User: A tryptophan flanked by glycines sits in a strand of the binding site on Regulator of ribonuclease activity B, from Alteromonadales. I have that target and an 82-residue minibinder.

Target: MDQELESLQQFNREIRQALLDDGSDPDGLYVLEHHFSAEDFNLLEAAAVAAFKAGYEVTDAEQVEDEDGNNLFSFDVVNEQPLDLAVLDDECKTMLENAEKWGVYYDGWGTYFVDPDGTEEPSEDNS

Starting binder: MDIEITIRIERRPEPDGAVSLLLIVKVIYRDPRGRVRRAKGAHAFRARNVRRALRRLRRYLRRAARRILRRIRRRLRRALRQ

The predicted pose of the binder on its target:
């Protein structure tokens, strides 16, 4: 866990810097997608339910089939937050602890550019 | 209209034998009013080995592309209505 956490926290700095280098809003609210996965659907679904009961915003569990026919199942925990390193580092620790407790993998996280002029919200998904 | 798409994948071996990946997808385009716009996603992954890393990379690349294209489509629709 400590080596895995340190690796993820190093990436937190790189992702933040990569976004800011392209002009993303340093004070914006970012939609973070924390990725969880498992090779067993029952384990993955139970983890998604546990995340929902813990108060997280959770996407539907989905099946992903690879080229070799192996099944991989995944869901995301979604949060809207500042891109502050202390917050990101603490969240990665919490998500790794959750993954261990739930018996699934924590694959990392992703987010999207926030336009400084505010012409569009980063996570708007309306029709 | 010109559209530039950049995909950067950075692989790092870890001391414990795992593989870490940084995926950055950036699209630069010009909207109908001539304004330069950006859409970008950034993702970090960690996997126990290369085979698992490639599975996750393909999945997240597809998801990132879909989300970025959806954002671009919304911006283009909004620009055409102004």
């Amino acid at each position: 866990m400590d080596q895995e956490l340190e690796s993820l926290q190093q990436f937190n700095r790189e992702i933040r810097q990569a976004l800011l280098d392209d002009g993303s809003d340093p004070d914006g609210l970012y939609v973070l997608e924390h990725h969880f996965s498992a090779e067993d659907f029952n384990l993955l679904e139970a983890a998604a339910v546990a995340a929902f009961k813990a108060g997280y915003e959770v996407t539907d569990a989905e099946q992903v089939e690879d080229e070799d026919g192996n099944n991989l199942f995944s869901f995301d925990v979604v949060n809207e937050q500042p891109l502050d390193l202390a917050v990101l580092d603490d969240e990665c620790k919490t998500m790794l602890e959750n993954a261990e407790k739930w018996g699934v993998y924590y694959d990392g996280w992703g987010t999207y550019f926030v336009d400084p002029d505010g012409t569009e919200e980063p996570s708007e998904d309306n029709s | 209209m010109d559209i530039e798409i950049t995909i950067r994948i950075e692989r790092r071996p870890e001391p414990d034998g795992a593989v870490s990946l940084l995926l950055i997808v950036k699209v630069i385009y010009r909207d109908p009013r001539g304004r330069v716009r950006r859409a970008k996603g950034a993702h970090a992954f960690r996997a126990r080995n290369v085979r698992r890393a490639l599975r996750r990379l393909r999945r997240y690349l597809r998801r990132a592309a879909r989300r970025i294209l959806r954002r671009i489509r919304r911006r283009l629709r909004r620009a055409l209505r102004q």

How do they fit together?

Reply: All structures and outcomes here come from computation rather than measurement. The tryptophan is target W109, and the binder's third strand pairs with its stretch of backbone. The binder's first and second strands face a target helix bearing F11, while its arginine-rich helix lies over the target's largely acidic sheet and loops. Each candidate is compared with the parent, the best design so far, beginning with the starting binder.

User: What does A42Q/R46K do in the binder's third strand?

Reply: It underperforms in silico, and the parent stays. A42 rests against target I15 and shares a backbone hydrogen bond with target T111, while R46 forms a salt bridge with target E4. Glutamine may crowd the strand pairing, but the candidate cannot be placed reliably, so its contacts are unknown.

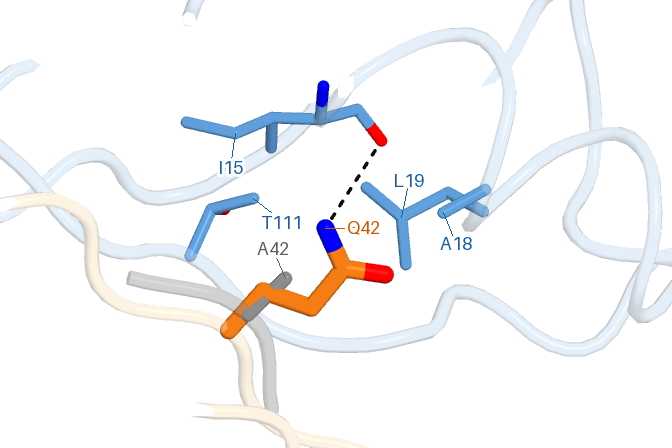
A42Q near target I15, A18, L19 and T111, with the old side chain gray, the new one orange and target residues blue. The close-ups each come from a single predicted structure, whose polar contacts are dashed; the text counts only contacts that most of the models share.

User: And S20P/R78I, in the second strand and the helix?

Reply: The predicted effect is negative, so neither is kept. S20 hydrogen-bonds to target S7 and touches target F11, whereas R78 only grazes target E124. The new binding mode is uncertain. Proline lacks a backbone NH and may disturb the binder's sheet.

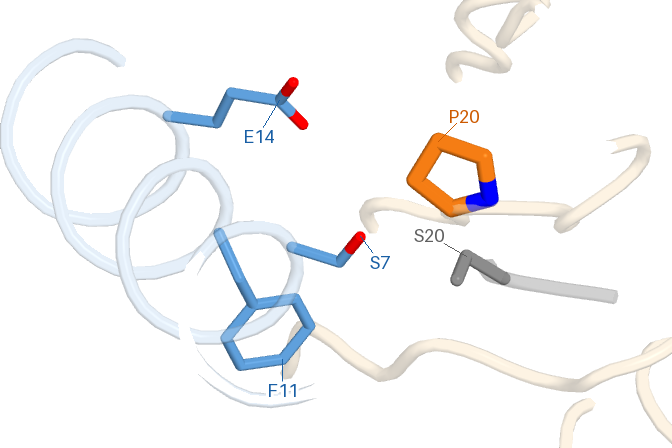
S20P with target S7, F11 and E14.

User: How about K40E/H43S, both in the third strand?

Reply: Predicted affinity increases greatly, and this becomes the parent. The contacts do not explain why. K40 has a salt bridge with target D22 and a hydrogen bond to the backbone of target A18. E40 loses both and puts like charges together, though it still touches target L19, D22 and F113 and keeps the backbone bond to F113. At 43, histidine lies against target G110, while serine only brushes that area. A smaller residue might let the strands settle together, but neither substitution is tested alone.

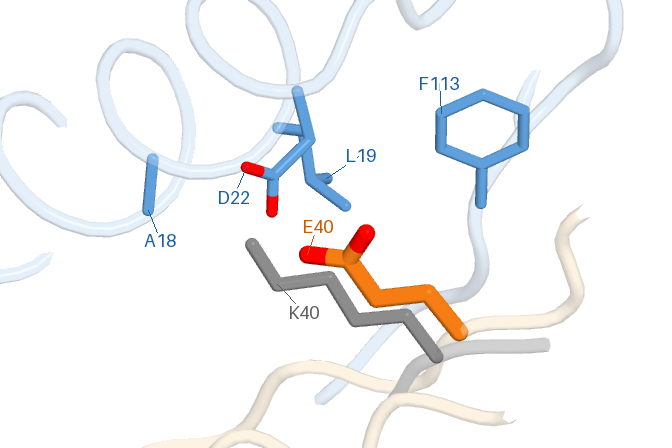
K40E with target A18, L19, D22 and F113.

User: What happens with R37L/A44Y in the same strand?

Reply: The pair is predicted to destabilize the complex and is dropped. Leucine gives up R37's salt bridge with target E120. Y44 retains alanine's contact with target F11 and backbone bond to target W109, and also reaches target L8 and G108. The ring may be too bulky between the target's helix and strand, or the lost charge may matter.

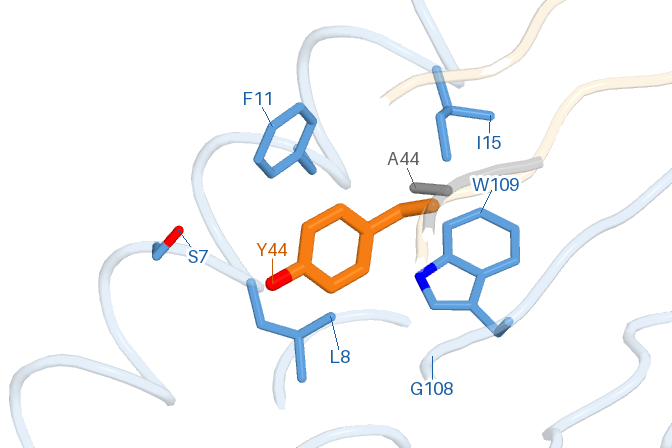
A44Y with target S7, L8, F11, I15, G108 and W109.

User: What about E14T/D31K, in the first and second strands?

Reply: Predicted affinity decreases sharply, leaving the parent in place. Binder E14 hydrogen-bonds to target S7, which the shorter threonine hardly reaches. Position 31 has no lasting target contact either way. Binder R67 and R75 also lose salt bridges with target E33 and D115, so the harm may extend beyond the substituted sites.

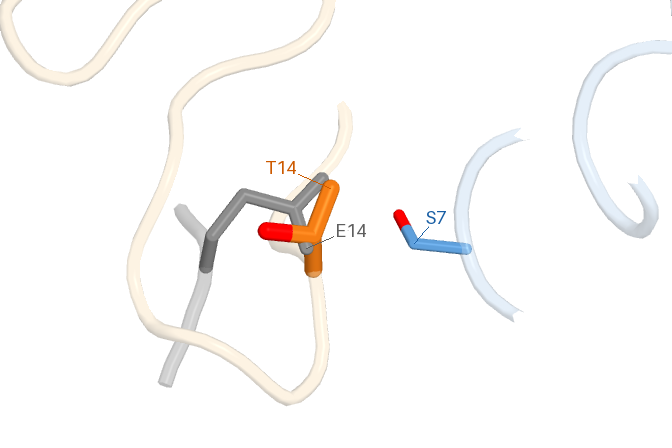
Binder E14T with target S7.

User: And P15D in a loop, with R38A in the third strand?

Reply: This candidate is predicted to be damaging and is set aside. P15 sits against target Q3, and aspartate keeps little of that contact. R38 lies along target D22 and F113 and hydrogen-bonds to the D22 backbone; alanine merely skims F113. Thinner contact at either place could account for the result.

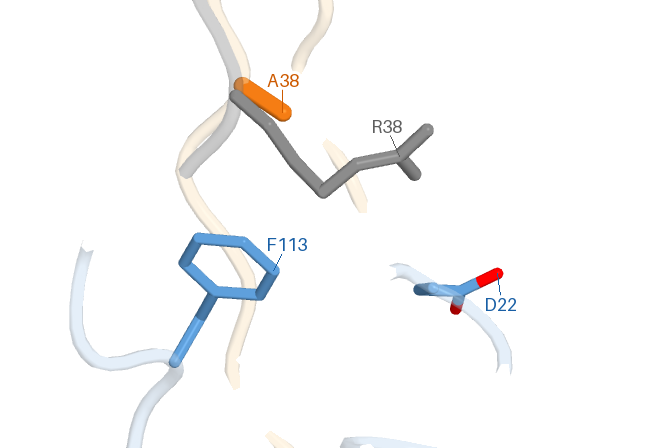
R38A with target D22 and F113.

User: How does S20I/R67L, in the second strand and the helix, fare?

Reply: It underperforms badly in silico and goes no further. I20 keeps serine's contact with target F11 and also presses against target S7. L67 still touches target Y112 but cannot reproduce arginine's salt bridge with target E33. That loss is a plausible cause, although position 20 may also need a small residue.

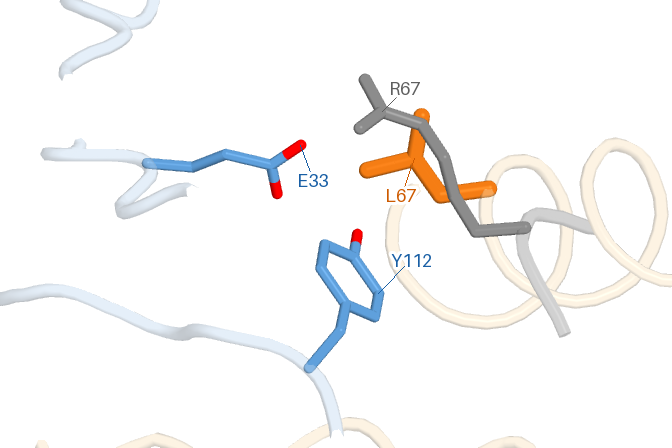
R67L with target E33 and Y112.

User: What about D31N/F45V, in the second and third strands?

Reply: Predicted affinity decreases, so the parent stands. Position 31 again stays clear of the target. The F45 ring rests on target H35, while the smaller valine only just reaches target H35 and D107, probably leaving that surface less well covered. Binder R67 and R75 again lose their salt bridges, outcomes that new hydrogen bonds from binder S43 and Y60 do not offset.

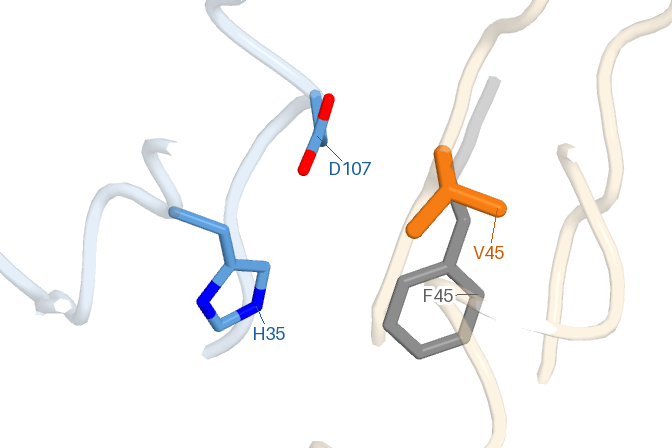
F45V with target H35 and D107.

User: What does R70S do by itself in the helix?

Reply: It is predicted to be advantageous and joins K40E/H43S in the parent. Neither arginine nor serine makes steady contact with the target, so the effect is presumably indirect. Binder R51 gains a salt bridge with target D68, and binder R58 a hydrogen bond to the backbone of target E65. Removing a charge from so positive a helix might help it settle.

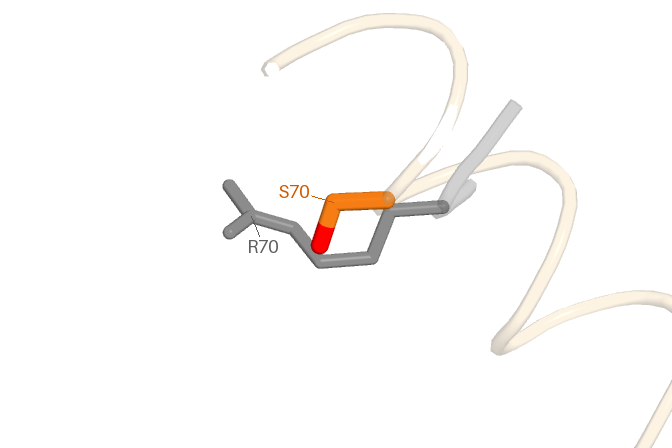
R70S, with no target residue close enough to be drawn.

User: And R46S/R52Y, in the third strand and the helix?

Reply: The predicted effect is strongly negative, and both are discarded. S46 keeps the backbone bond to target D107 but loses arginine's contact with target E4. Y52 leans on target D107, giving up a salt bridge with target E39 and a hydrogen bond to target Y105. The binder also shifts, and its R55 and R56 lose bonds to target D66 and S37, suggesting a broader disturbance.

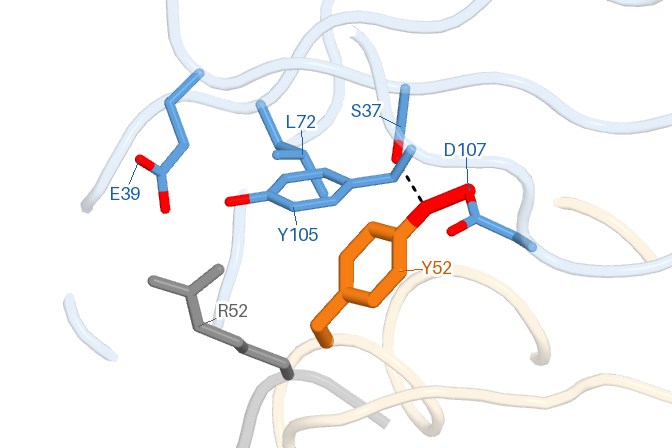
R52Y with target S37, E39, L72, Y105 and D107.

User: How about A44L in the third strand, with R63K in the helix?

Reply: They are predicted to destabilize the complex severely, and the parent is unchanged. L44 keeps the backbone bond to target W109 and the contact with target F11, but touches target L8 in place of I15. R63 bridges target E33 and D76, while lysine, with its more compact charged group, holds only D76. As with tyrosine, bulk at 44 is suspect, though each time another substitution accompanies it.

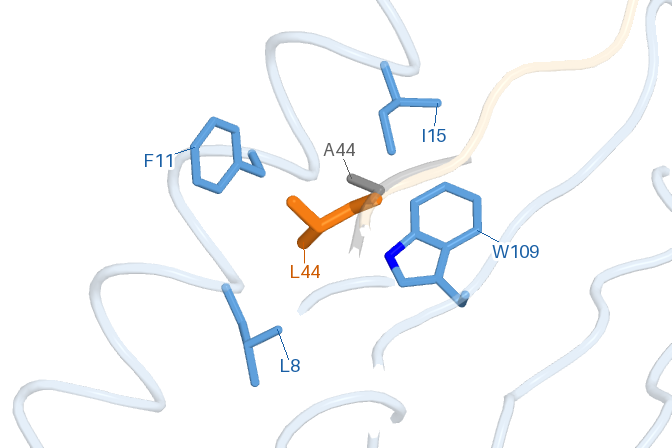
A44L with target L8, F11, I15 and W109.

User: What happens with I24F/G41Y, in the second and third strands?

Reply: This candidate outperforms the parent in silico and replaces it. F24 rests against target A18, which isoleucine scarcely reaches. Glycine at 41 has only faint contact with target T111 and Y112, whereas tyrosine lies across target G110, T111 and Y112 and hydrogen-bonds to target H35. Binder L22 also gains contact with target F11 and E14. The rings appear to fill spare room, outweighing lost salt bridges from binder R51 and R75, though their separate shares are unknown.

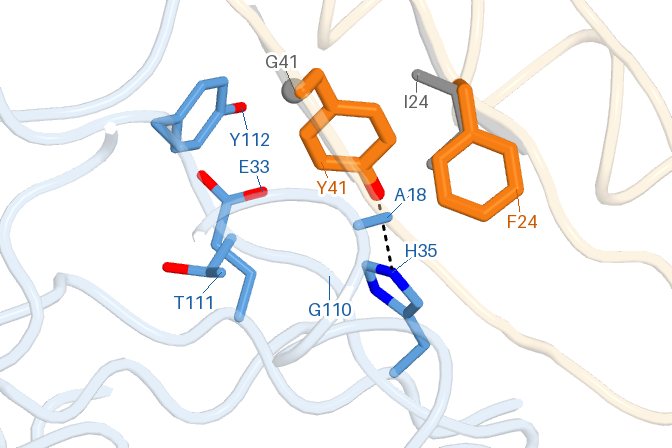
G41Y and I24F with target A18, E33, H35, G110, T111 and Y112.

User: And R74Y in the helix?

Reply: It is predicted to be tolerated, with no real gain, so the parent keeps R74. Arginine touches and hydrogen-bonds to target S123, while tyrosine lies against target E121. This loop near the target's end seems to accept either arrangement.

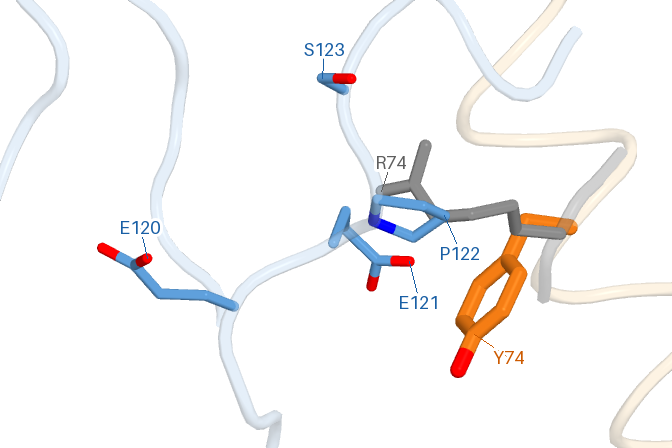
R74Y with target E120, E121, P122 and S123.

User: What about F45M/R52Y, in the third strand and the helix?

Reply: The pair is predicted to be damaging and is not adopted. In this parent F45 covers target D107, which methionine touches only lightly. Y52 loses the salt bridge with target E39 and finds no steady partner. Binder Y60 also loses its hydrogen bond to target D107. Together with the valine result, this hints that position 45 benefits from a ring, but tyrosine at 52 is equally suspect.

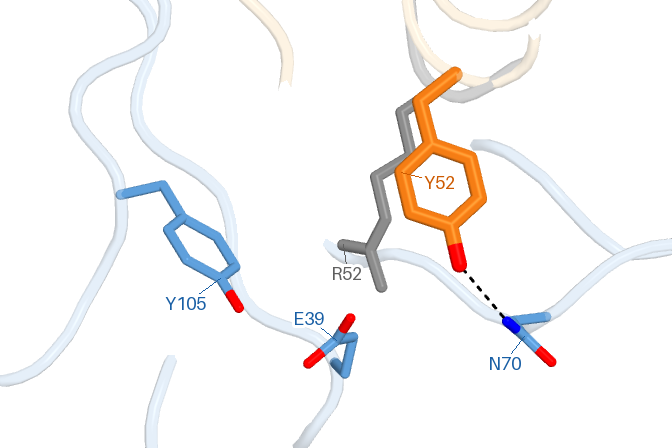
R52Y with target E39, N70 and Y105.

User: How does E10R/R75L, in the first strand and the helix, compare?

Reply: Predicted affinity is essentially unchanged, and the parent remains. R10 removes a like-charge pairing with target E14, while L75 forfeits a salt bridge with target E120; neither new residue stays in touch with the target. Binder R12 gains hydrogen bonds to target S7, and binder Y41 loses its bond to target H35. Gains and losses may cancel.

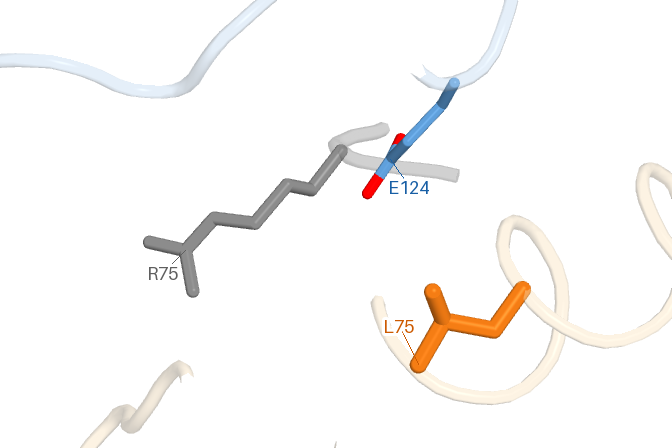
R75L near target E124, with the old binder laid onto the new pose.

User: And E40D in the third strand, with R71Y in the helix?

Reply: The predicted effect is negative, so they are left out. D40 keeps the contact and backbone bond with target F113. Being shorter than glutamate, it no longer rests against target D22, yet its charge remains close by. Y71 loses arginine's hydrogen bond to the target F113 backbone and its salt bridge with target E120. Either substitution could be responsible.

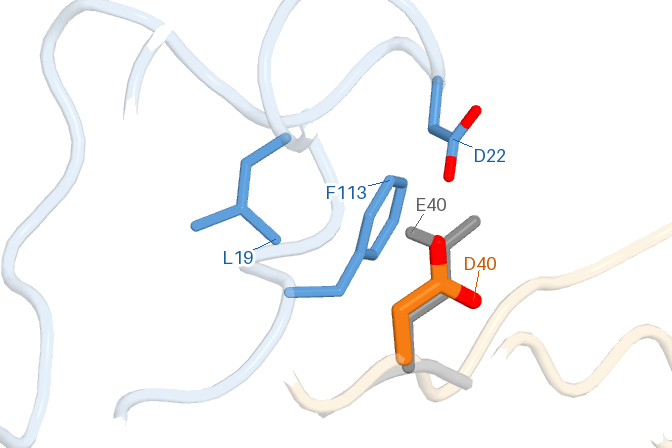
E40D with target L19, D22 and F113.

User: What does S43P/R67G, in the third strand and the helix, do?

Reply: It is predicted to destabilize the complex greatly and is not carried forward. In the parent, S43 brushes target I15, W109 and G110, and R67 engages target E33 and Y112. No dependable placement emerges for the candidate. Proline could distort the pairing strand, while glycine removes the R67 side chain and may loosen the helix.

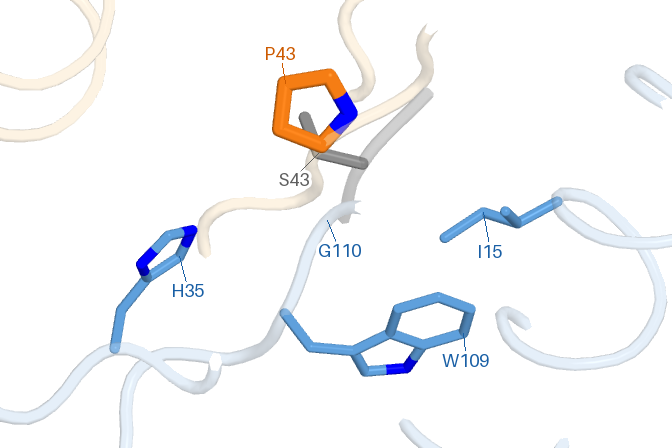
S43P with target I15, H35, W109 and G110, the variant laid onto the earlier design's pose.

User: What about V50S/R71A in the helix?

Reply: The predicted effect is neutral, and the parent is retained. Position 50 has no steady target contact before or after. A71 loses the bonds to target F113 and E120, while binder R75 picks up a salt bridge with target D115. R71 therefore looks dispensable, suggesting that the E40D/R71Y setback comes from the aspartate or from tyrosine's bulk.

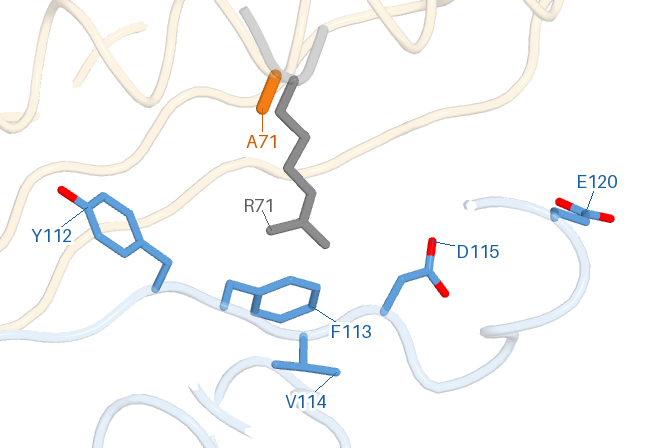
R71A with target Y112, F113, V114, D115 and E120.

User: And R51Q/R52M, also in the helix?

Reply: These are predicted to be tolerated, but bring no improvement and are not kept. Glutamine loses R51's faint contact with target D68. M52 lies against target E39 in place of forming a salt bridge. Charge at 52 thus seems optional, and a flexible chain may fit better than the tyrosine seen in the other candidates.

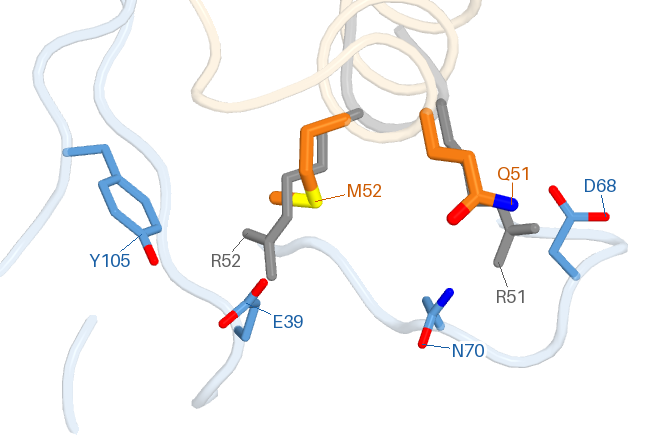
R52M and R51Q with target E39, D68, N70 and Y105.

User: Which design is best overall, and what does this target want?

Reply: The best carries I24F/K40E/G41Y/H43S/R70S. It far outperforms the start in silico, and its interface is modelled with confidence.

Final binder: MDIEITIRIERRPEPDGAVSLLLFVKVIYRDPRGRVRRAEYASAFRARNVRRALRRLRRYLRRAARRILSRIRRRLRRALRQ

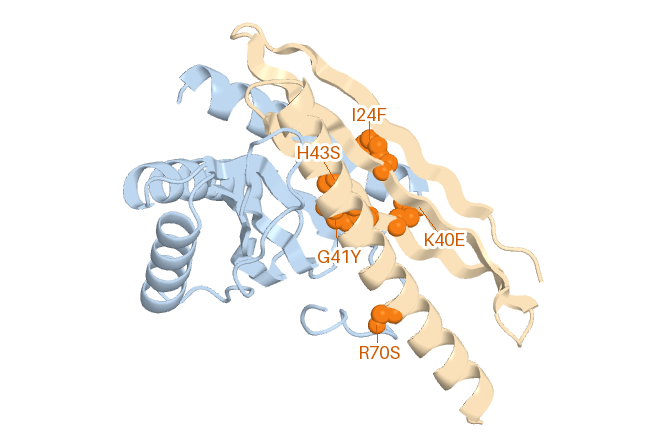
The whole final complex, with the target pale blue, the binder pale orange and side chains that differ from the start as orange spheres.

The predictions favor an unbroken third strand, with binder positions 40, 42, 44 and 46 bonding to the backbone of target F113, T111, W109 and D107. They favor small residues at 42 to 44, glutamate at 40 alongside serine at 43, and aromatic rings at 24, 41 and 45, facing target A18, H35 and D107. Binder S20 and L22 help cover target F11, and binder E14 supplies a hydrogen bond to target S7.

Long, positive side chains appear to suit the acidic surface, particularly binder R63 and R67 near target D76 and E33, with R38 and R46 meeting target D22 and E4. Arginine looks replaceable at 51, 52, 71, 74 and 75, and serine is preferred at 70. The predictions argue against proline in the strands, bulk at 44, tyrosine at 52 and loss of the charge at 67, although each of these warnings rests on substitutions made in pairs.